# Editing a minibinder against a tetratricopeptide repeat protein

The target is a tetratricopeptide repeat protein from Actinomycetes, possibly a single domain of it. Its largely helical binding site mixes hydrophobic patches with charged side chains.

Target: MTSEQLNRLLDQALLQGDHDALAGRLDALAREYESGEMSRAAVLVLAAEQWRLAGRPEIALERYQQAAEDGGDVVIDPRAGIADTLFELGRADEARRALAELWDEGGWTPDTALAVAETLVAYGDLPAAHEWATAGVRACQGPTATRDALLRLRYRIRVDLGMPEDQLDAMLDGAG

Starting design, a 67-residue minibinder: MSREEKIRAYVKILYEIKKSDELSDEEKIDLAYEVVEEAAKDPEVKEVVRLLANILVQIISVSIRKR

Structure prediction before any mutation:
């Protein structure tokens, strides 16, 4: 399947909500994977995300795990998806363990840090979310959309924790 | 509006961002994150919208890296 064909299928699933059908087609693409602009791991992450939208988080977990085992290039580390899905399934201790391992490994992108921080906010772990958001801001190489999102999320977390504004919060005034 | 109707409205917004010929890829990512922030005001839909926006950001980011 070409990138153009995949893009059209994503548009169709986005507009019509046929997430289970698209997830199945992404699974087949990953199984029959040859090469492409997207790595096999990235295809598996997209499949997992479609399975989540289809209301099938246990299948999604398996696809994120396969993406992590594949090791191919991804925008958001599949282990962020593993943790988010484990929280959705009520397996919080496993999710926190996965995030601790990801944290300890390092080298994750600001996009991964943002996804993890959002997950931790969603499941009520504000101190950990603050830690990830702070690290995410510091991992950025300049003012990007992802850095702005991290700064805004971090600010909201700090307000909720009753923390005073700090130097990183001041960057929001200049972020436009 | 039902949960499904709200989600469809957000989907339309995200689709228009994706298809825009006037926005740079970075501007698309910025707007996608702003959509997440707006959806966060509604607990009924915020998690689904976050996931949809993250899918969009991932697709756009692959395009950026290709260049």
């Amino acid at each position: 399947m070409t990138s153009e064909q995949l893009n059209r299928l994503l548009d169709q699933a986005l507009l019509q909500g046929d997430h289970d059908a698209l997830a199945g087609r992404l699974d087949a693409l990953a199984r029959e994977y040859e090469s492409g602009e997207m790595s096999r791991a990235a295809v598996l992450v997209l499949a997992a995300e479609q399975w989540r939208l289809a209301g099938r988080p246990e299948i999604a977990l398996e696809r994120y795990q396969q993406a992590a085992e594949d090791g191919g290039d991804v925008v958001i580390d599949p282990r962020a998806g593993i943790a988010d899905t484990l929280f959705e399934l009520g397996r919080a201790d496993e999710a926190r363990r996965a995030l601790a391992e990801l944290w300890d490994e390092g080298g994750w992108t600001p996009d991964t840090a943002l996804a993890v921080a959002e997950t931790l906010v969603a499941y009520g772990d504000l101190p950990a979310a603050h830690e990830w958001a702070t690290a995410g801001v510091r991992a950025c190489q300049g003012p990007t959309a992802t850095r702005d999102a991290l700064l805004r999320l971090r600010y909201r977390i700090r307000v909720d924790l009753g923390m005073p504004e700090d130097q990183l919060d001041a960057m929001l005034d200049g972020a436009g | 509006m039902s949960r499904e109707e709200k989600i469809r409205a957000y989907v339309k917004i995200l689709y228009e961002i994706k298809k825009s010929d006037e926005l740079s890829d970075e501007e698309k990512i910025d707007l996608a994150y702003e959509v997440v922030e707006e959806a966060a005001k509604d607990p009924e839909v915020k998690e689904v919208v976050r996931l949809l926006a993250n899918i969009l950001v991932q697709i756009i980011s692959v395009s950026i890296r290709k260049r």

Every structure and change in binding here is computed, not measured. Each mutant is built on the current lead, initially the starting design, and compared with it.

## E37Q/V48W

I would like to ask, if you don't mind, whether E37Q/V48W is bad news for binding.

Prediction: Yes, very bad news. Binder E37, in helix 2, loses its salt bridge to target R152 on becoming neutral. In helix 3, V48 only grazes target L53, whereas tryptophan rests against L53 and H19. Lost charge or added bulk could be responsible.

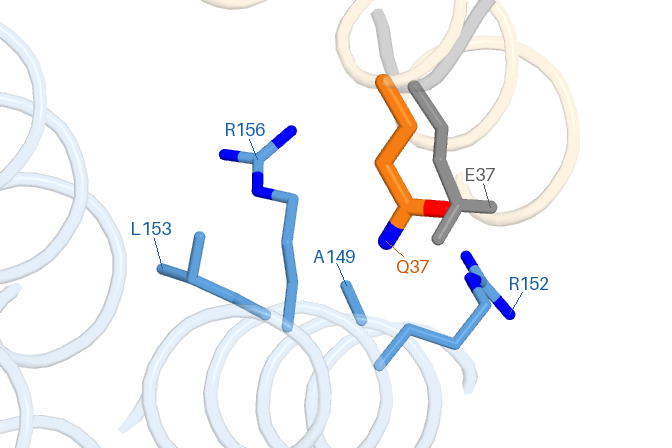
E37Q near target R152 and R156, with the old side chain gray, the new one orange and target residues blue. In every panel, a dashed line is a polar contact in that particular model; the description keeps to bonds found in a majority of the models.

## V11A

Would V11A be a step backward for this binder?

Prediction: No, a step forward, and this mutant becomes the current lead. Alanine keeps valine's contact from helix 1 to target L14, which binder L52 now also reaches. The smaller side chain may let the hydrophobic surfaces settle together.

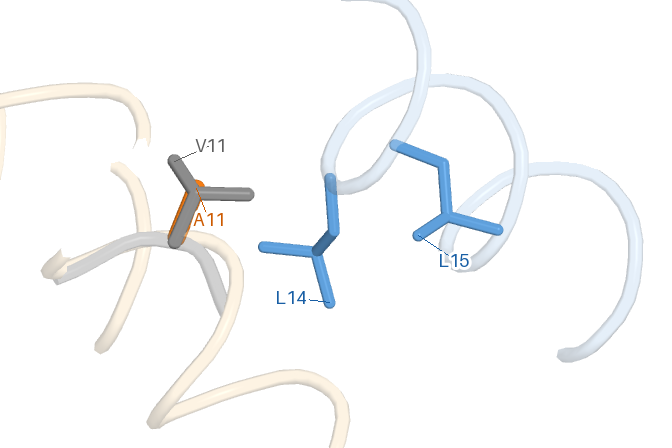
V11A beside target L14 and L15.

## Q58R

Does Q58R impair binding to the target?

Prediction: Yes, binding is impaired. In helix 3, glutamine hydrogen-bonds to target E49 and lies against V75 and I76. Arginine forms a salt bridge with E49 and reaches V45, but leaves V75. This partly hydrophobic spot may suit a shorter, neutral group.

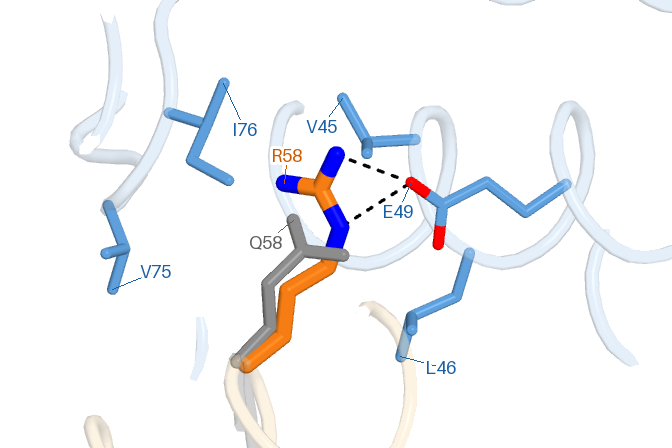
Q58R among target V45, E49, V75 and I76.

## R50K

May I ask whether R50K is bad news for binding?

Prediction: Yes, it's bad news. Lysine keeps this helix 3 position against target E118 but loses the salt bridge to target D84. Arginine's longer reach and broad charged tip probably matter.

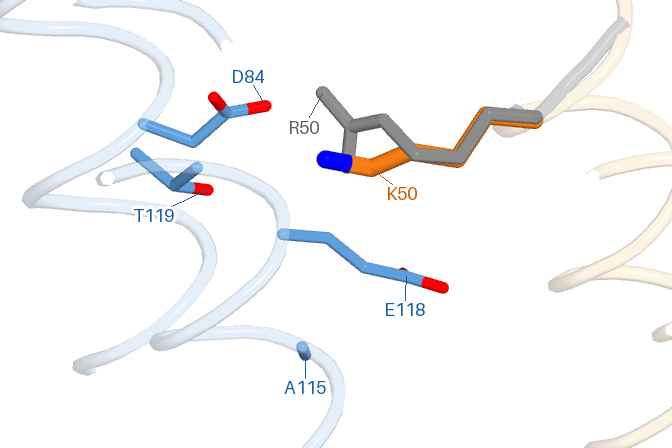
R50K near target D84 and E118.

## K46R/S61K

Would K46R/S61K be a step backward?

Prediction: No, a step forward, and both helix 3 edits join V11A in the current lead. K46 has no stable partner, while arginine meets target A122. Lysine at 61 keeps serine's contact with target V75, adding a salt bridge to D111 and a hydrogen bond to T146. Binder E37 also gains a bridge to target R156. Either edit could supply the benefit.

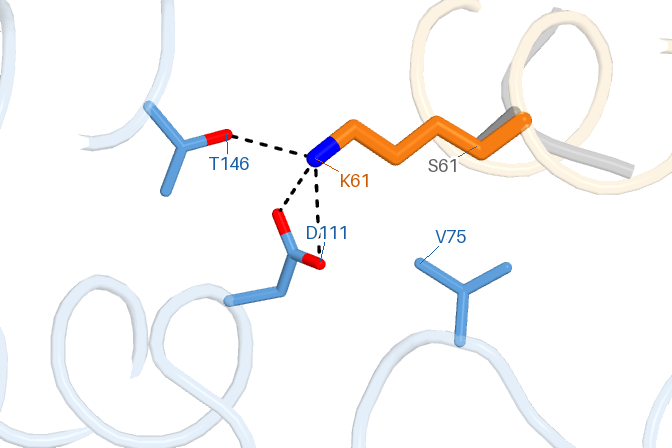
S61K with target V75, D111 and T146.

## Y33D

Does Y33D impair binding?

Prediction: Yes, severely. The helix 2 tyrosine spreads over target L114, A145, T146 and A149, while aspartate reaches only A149. A short, charged group is probably poor cover for this mostly nonpolar patch.

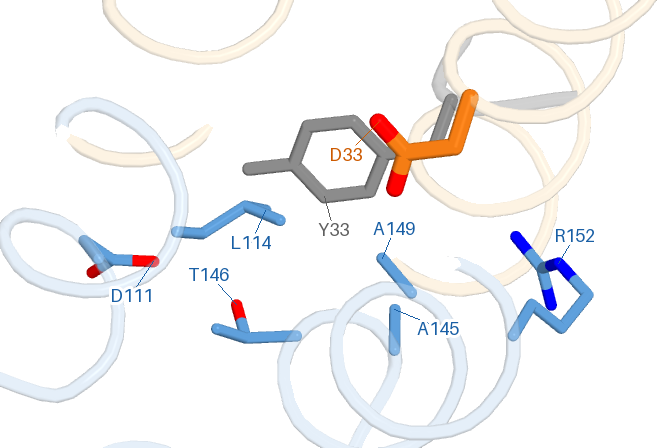
Y33D facing target L114, A145, T146 and A149.

## L51Y

Could you tell me whether L51Y is bad news for binding?

Prediction: Yes, very bad news. Tyrosine keeps the helix 3 leucine's contacts with target R52 and L53, even adding a hydrogen bond to R52. However, binder Y15 loses target D11, and binder Q58 loses target I76. The larger ring may disturb the wider fit.

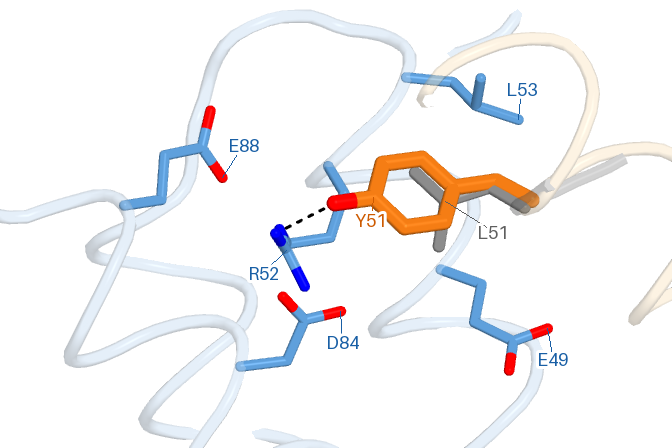
L51Y beside target R52 and L53.

## R8K/Y33R

Would R8K/Y33R be a step backward?

Prediction: Yes, binding worsens. In helix 1, R8 brushes target L15, and lysine finds no lasting partner. Arginine at 33 bridges to target D111 and retains L114 and A149, but gives up A145 and T146. Reduced coverage is a plausible cause, though R8K may contribute.

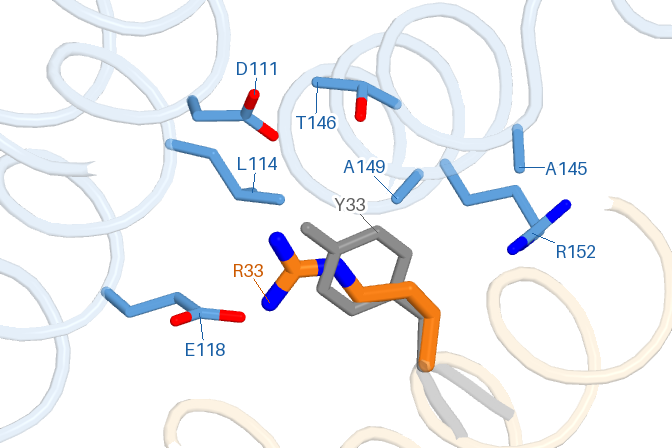
Y33R near target D111, L114 and A149.

## V36E

Does V36E impair binding?

Prediction: No, binding is left about intact, and the current lead stays. The helix 2 valine hardly meets target E118. Glutamate puts a like charge near it, while binder N54 gains a hydrogen bond to E118 and binder R46 leaves target A122. These shifts may offset one another.

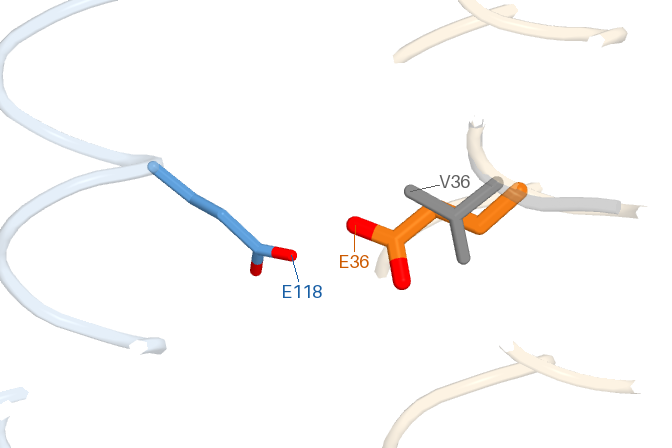
V36E next to target E118.

## K18R/Y33I

I would like to ask whether K18R/Y33I is bad news for binding.

Prediction: Yes, it's bad news. Arginine at 18, in helix 1, preserves lysine's salt bridge to target D11 and its contact with N7, but loses L10. Isoleucine at 33 covers target A145 and A149 without reaching L114 or T146. Binder E37 also loses target R156. Either edit may cost useful packing.

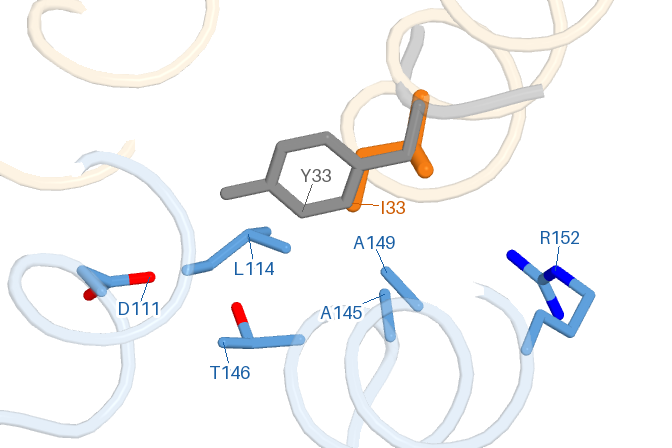
Y33I facing target L114, A145, T146 and A149.

## K18E

Would K18E be a step backward?

Prediction: Yes, binding worsens sharply. Lysine lies along target N7 and L10 and pairs with D11. The mutant cannot be placed reliably on the target, so its contacts are unknown, but repulsion between glutamate and D11 is a likely explanation.

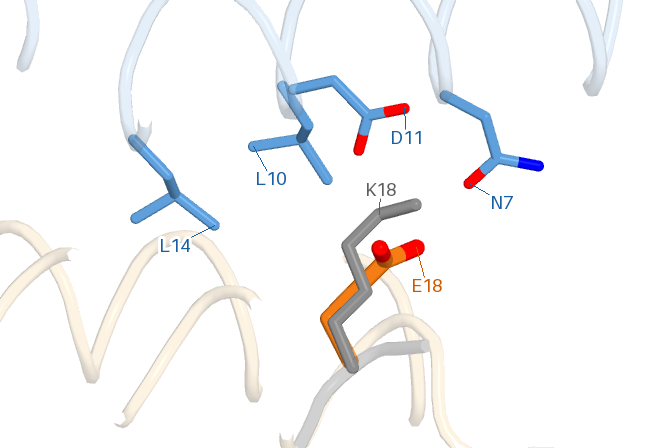
K18E laid onto the earlier design's pose, near target N7, L10 and D11.

## E37D

Does E37D impair binding?

Prediction: No, binding is essentially intact, and the current lead is unchanged. Aspartate keeps both salt bridges to target R152 and R156, though it packs less against them and sits near the like charge of target E118. Charge seems more important here than length.

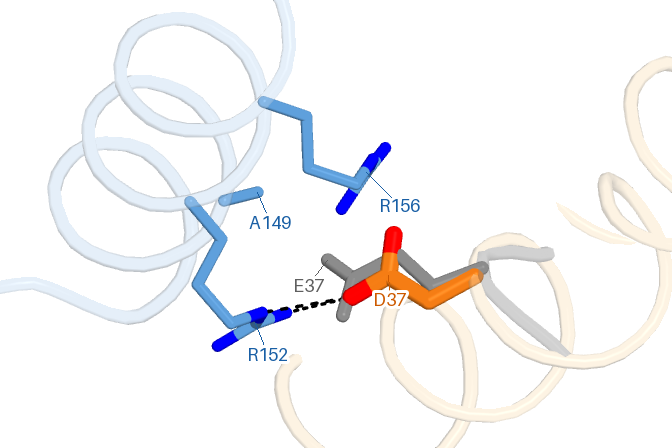
E37D with target R152 and R156.

## E34I/L52I

If you don't mind my asking, is E34I/L52I bad news for binding?

Prediction: No, neither good nor bad, so neither edit is kept. Position 34, in helix 2, only skims target R152 with either side chain. In helix 3, isoleucine at 52 holds target L53 but loses L14. Binder A11 and K18 also shed packing, while binder N54 gains target I76. The contacts do not readily explain the even result.

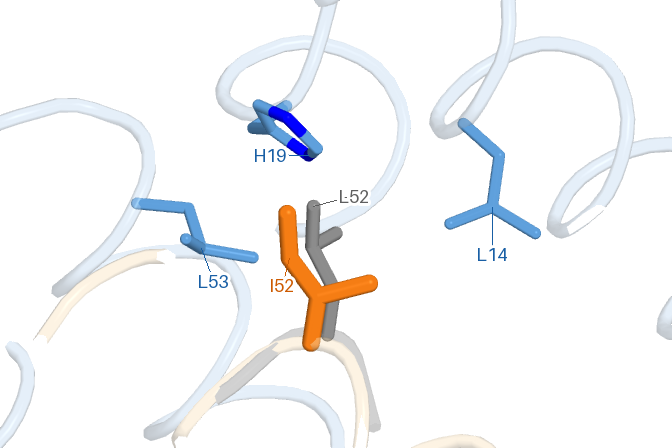
L52I near target L14 and L53.

## A11G/K18G

Would A11G/K18G be a step backward?

Prediction: Yes, binding worsens greatly. Glycine at 11 scarcely reaches target L14, where alanine packs, and glycine at 18 gives up target N7, L10 and the D11 salt bridge. Two glycines may also destabilize helix 1. Their separate effects are unknown.

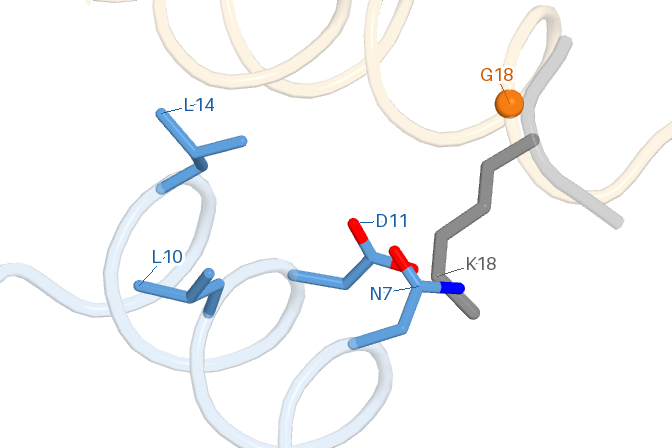
K18G near target N7, L10 and D11.

## V62T

Does V62T impair binding?

Prediction: Yes, severely. The helix 3 valine rests on target M38. With threonine, the binder adopts a different pose, in which this residue just grazes target D73 and V75. Replacing a methyl with a hydroxyl may spoil a hydrophobic contact, though the altered pose makes the cause uncertain.

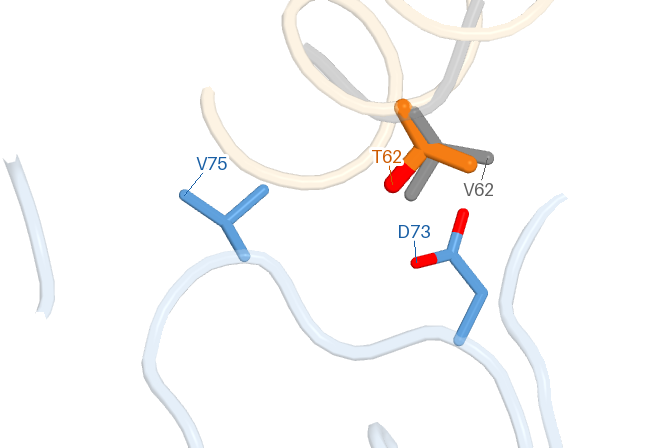
V62T near target D73 and V75, with the old binder laid onto the new pose.

## What this target wants

The best design overall carries V11A/K46R/S61K, with a confidently modelled interface and better predicted binding than the start.

Final design: MSREEKIRAYAKILYEIKKSDELSDEEKIDLAYEVVEEAAKDPEVREVVRLLANILVQIIKVSIRKR

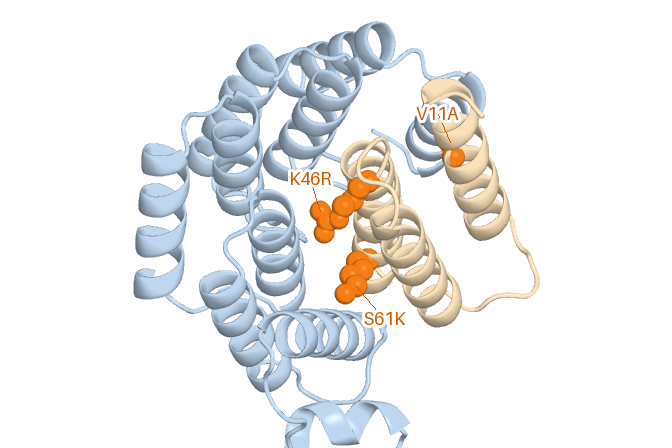
The final complex, with the target pale blue, the binder pale orange and side chains that differ from the start as orange spheres.

The predictions favor nonpolar side chains that fit their patches: alanine at binder position 11 against target L14, tyrosine at 33 across L114, A145, T146 and A149, leucine at 51 against R52 and L53, and valine at 62 against M38.

They also favor complementary charges: binder K18 for target D11, binder R50 for target D84, and either acid at 37 for target R152 and R156. Glutamine suits position 58, facing target E49. Binder R46 and K61 are supported as a pair, while positions 34, 36 and 52 appear to tolerate the edits tried.

The predictions argue against acids at 18 or 33, an aromatic ring at 51, threonine at 62 and paired glycines in helix 1. A new salt bridge or hydrogen bond, as in Q58R or L51Y, need not improve predicted binding when existing packing is lost.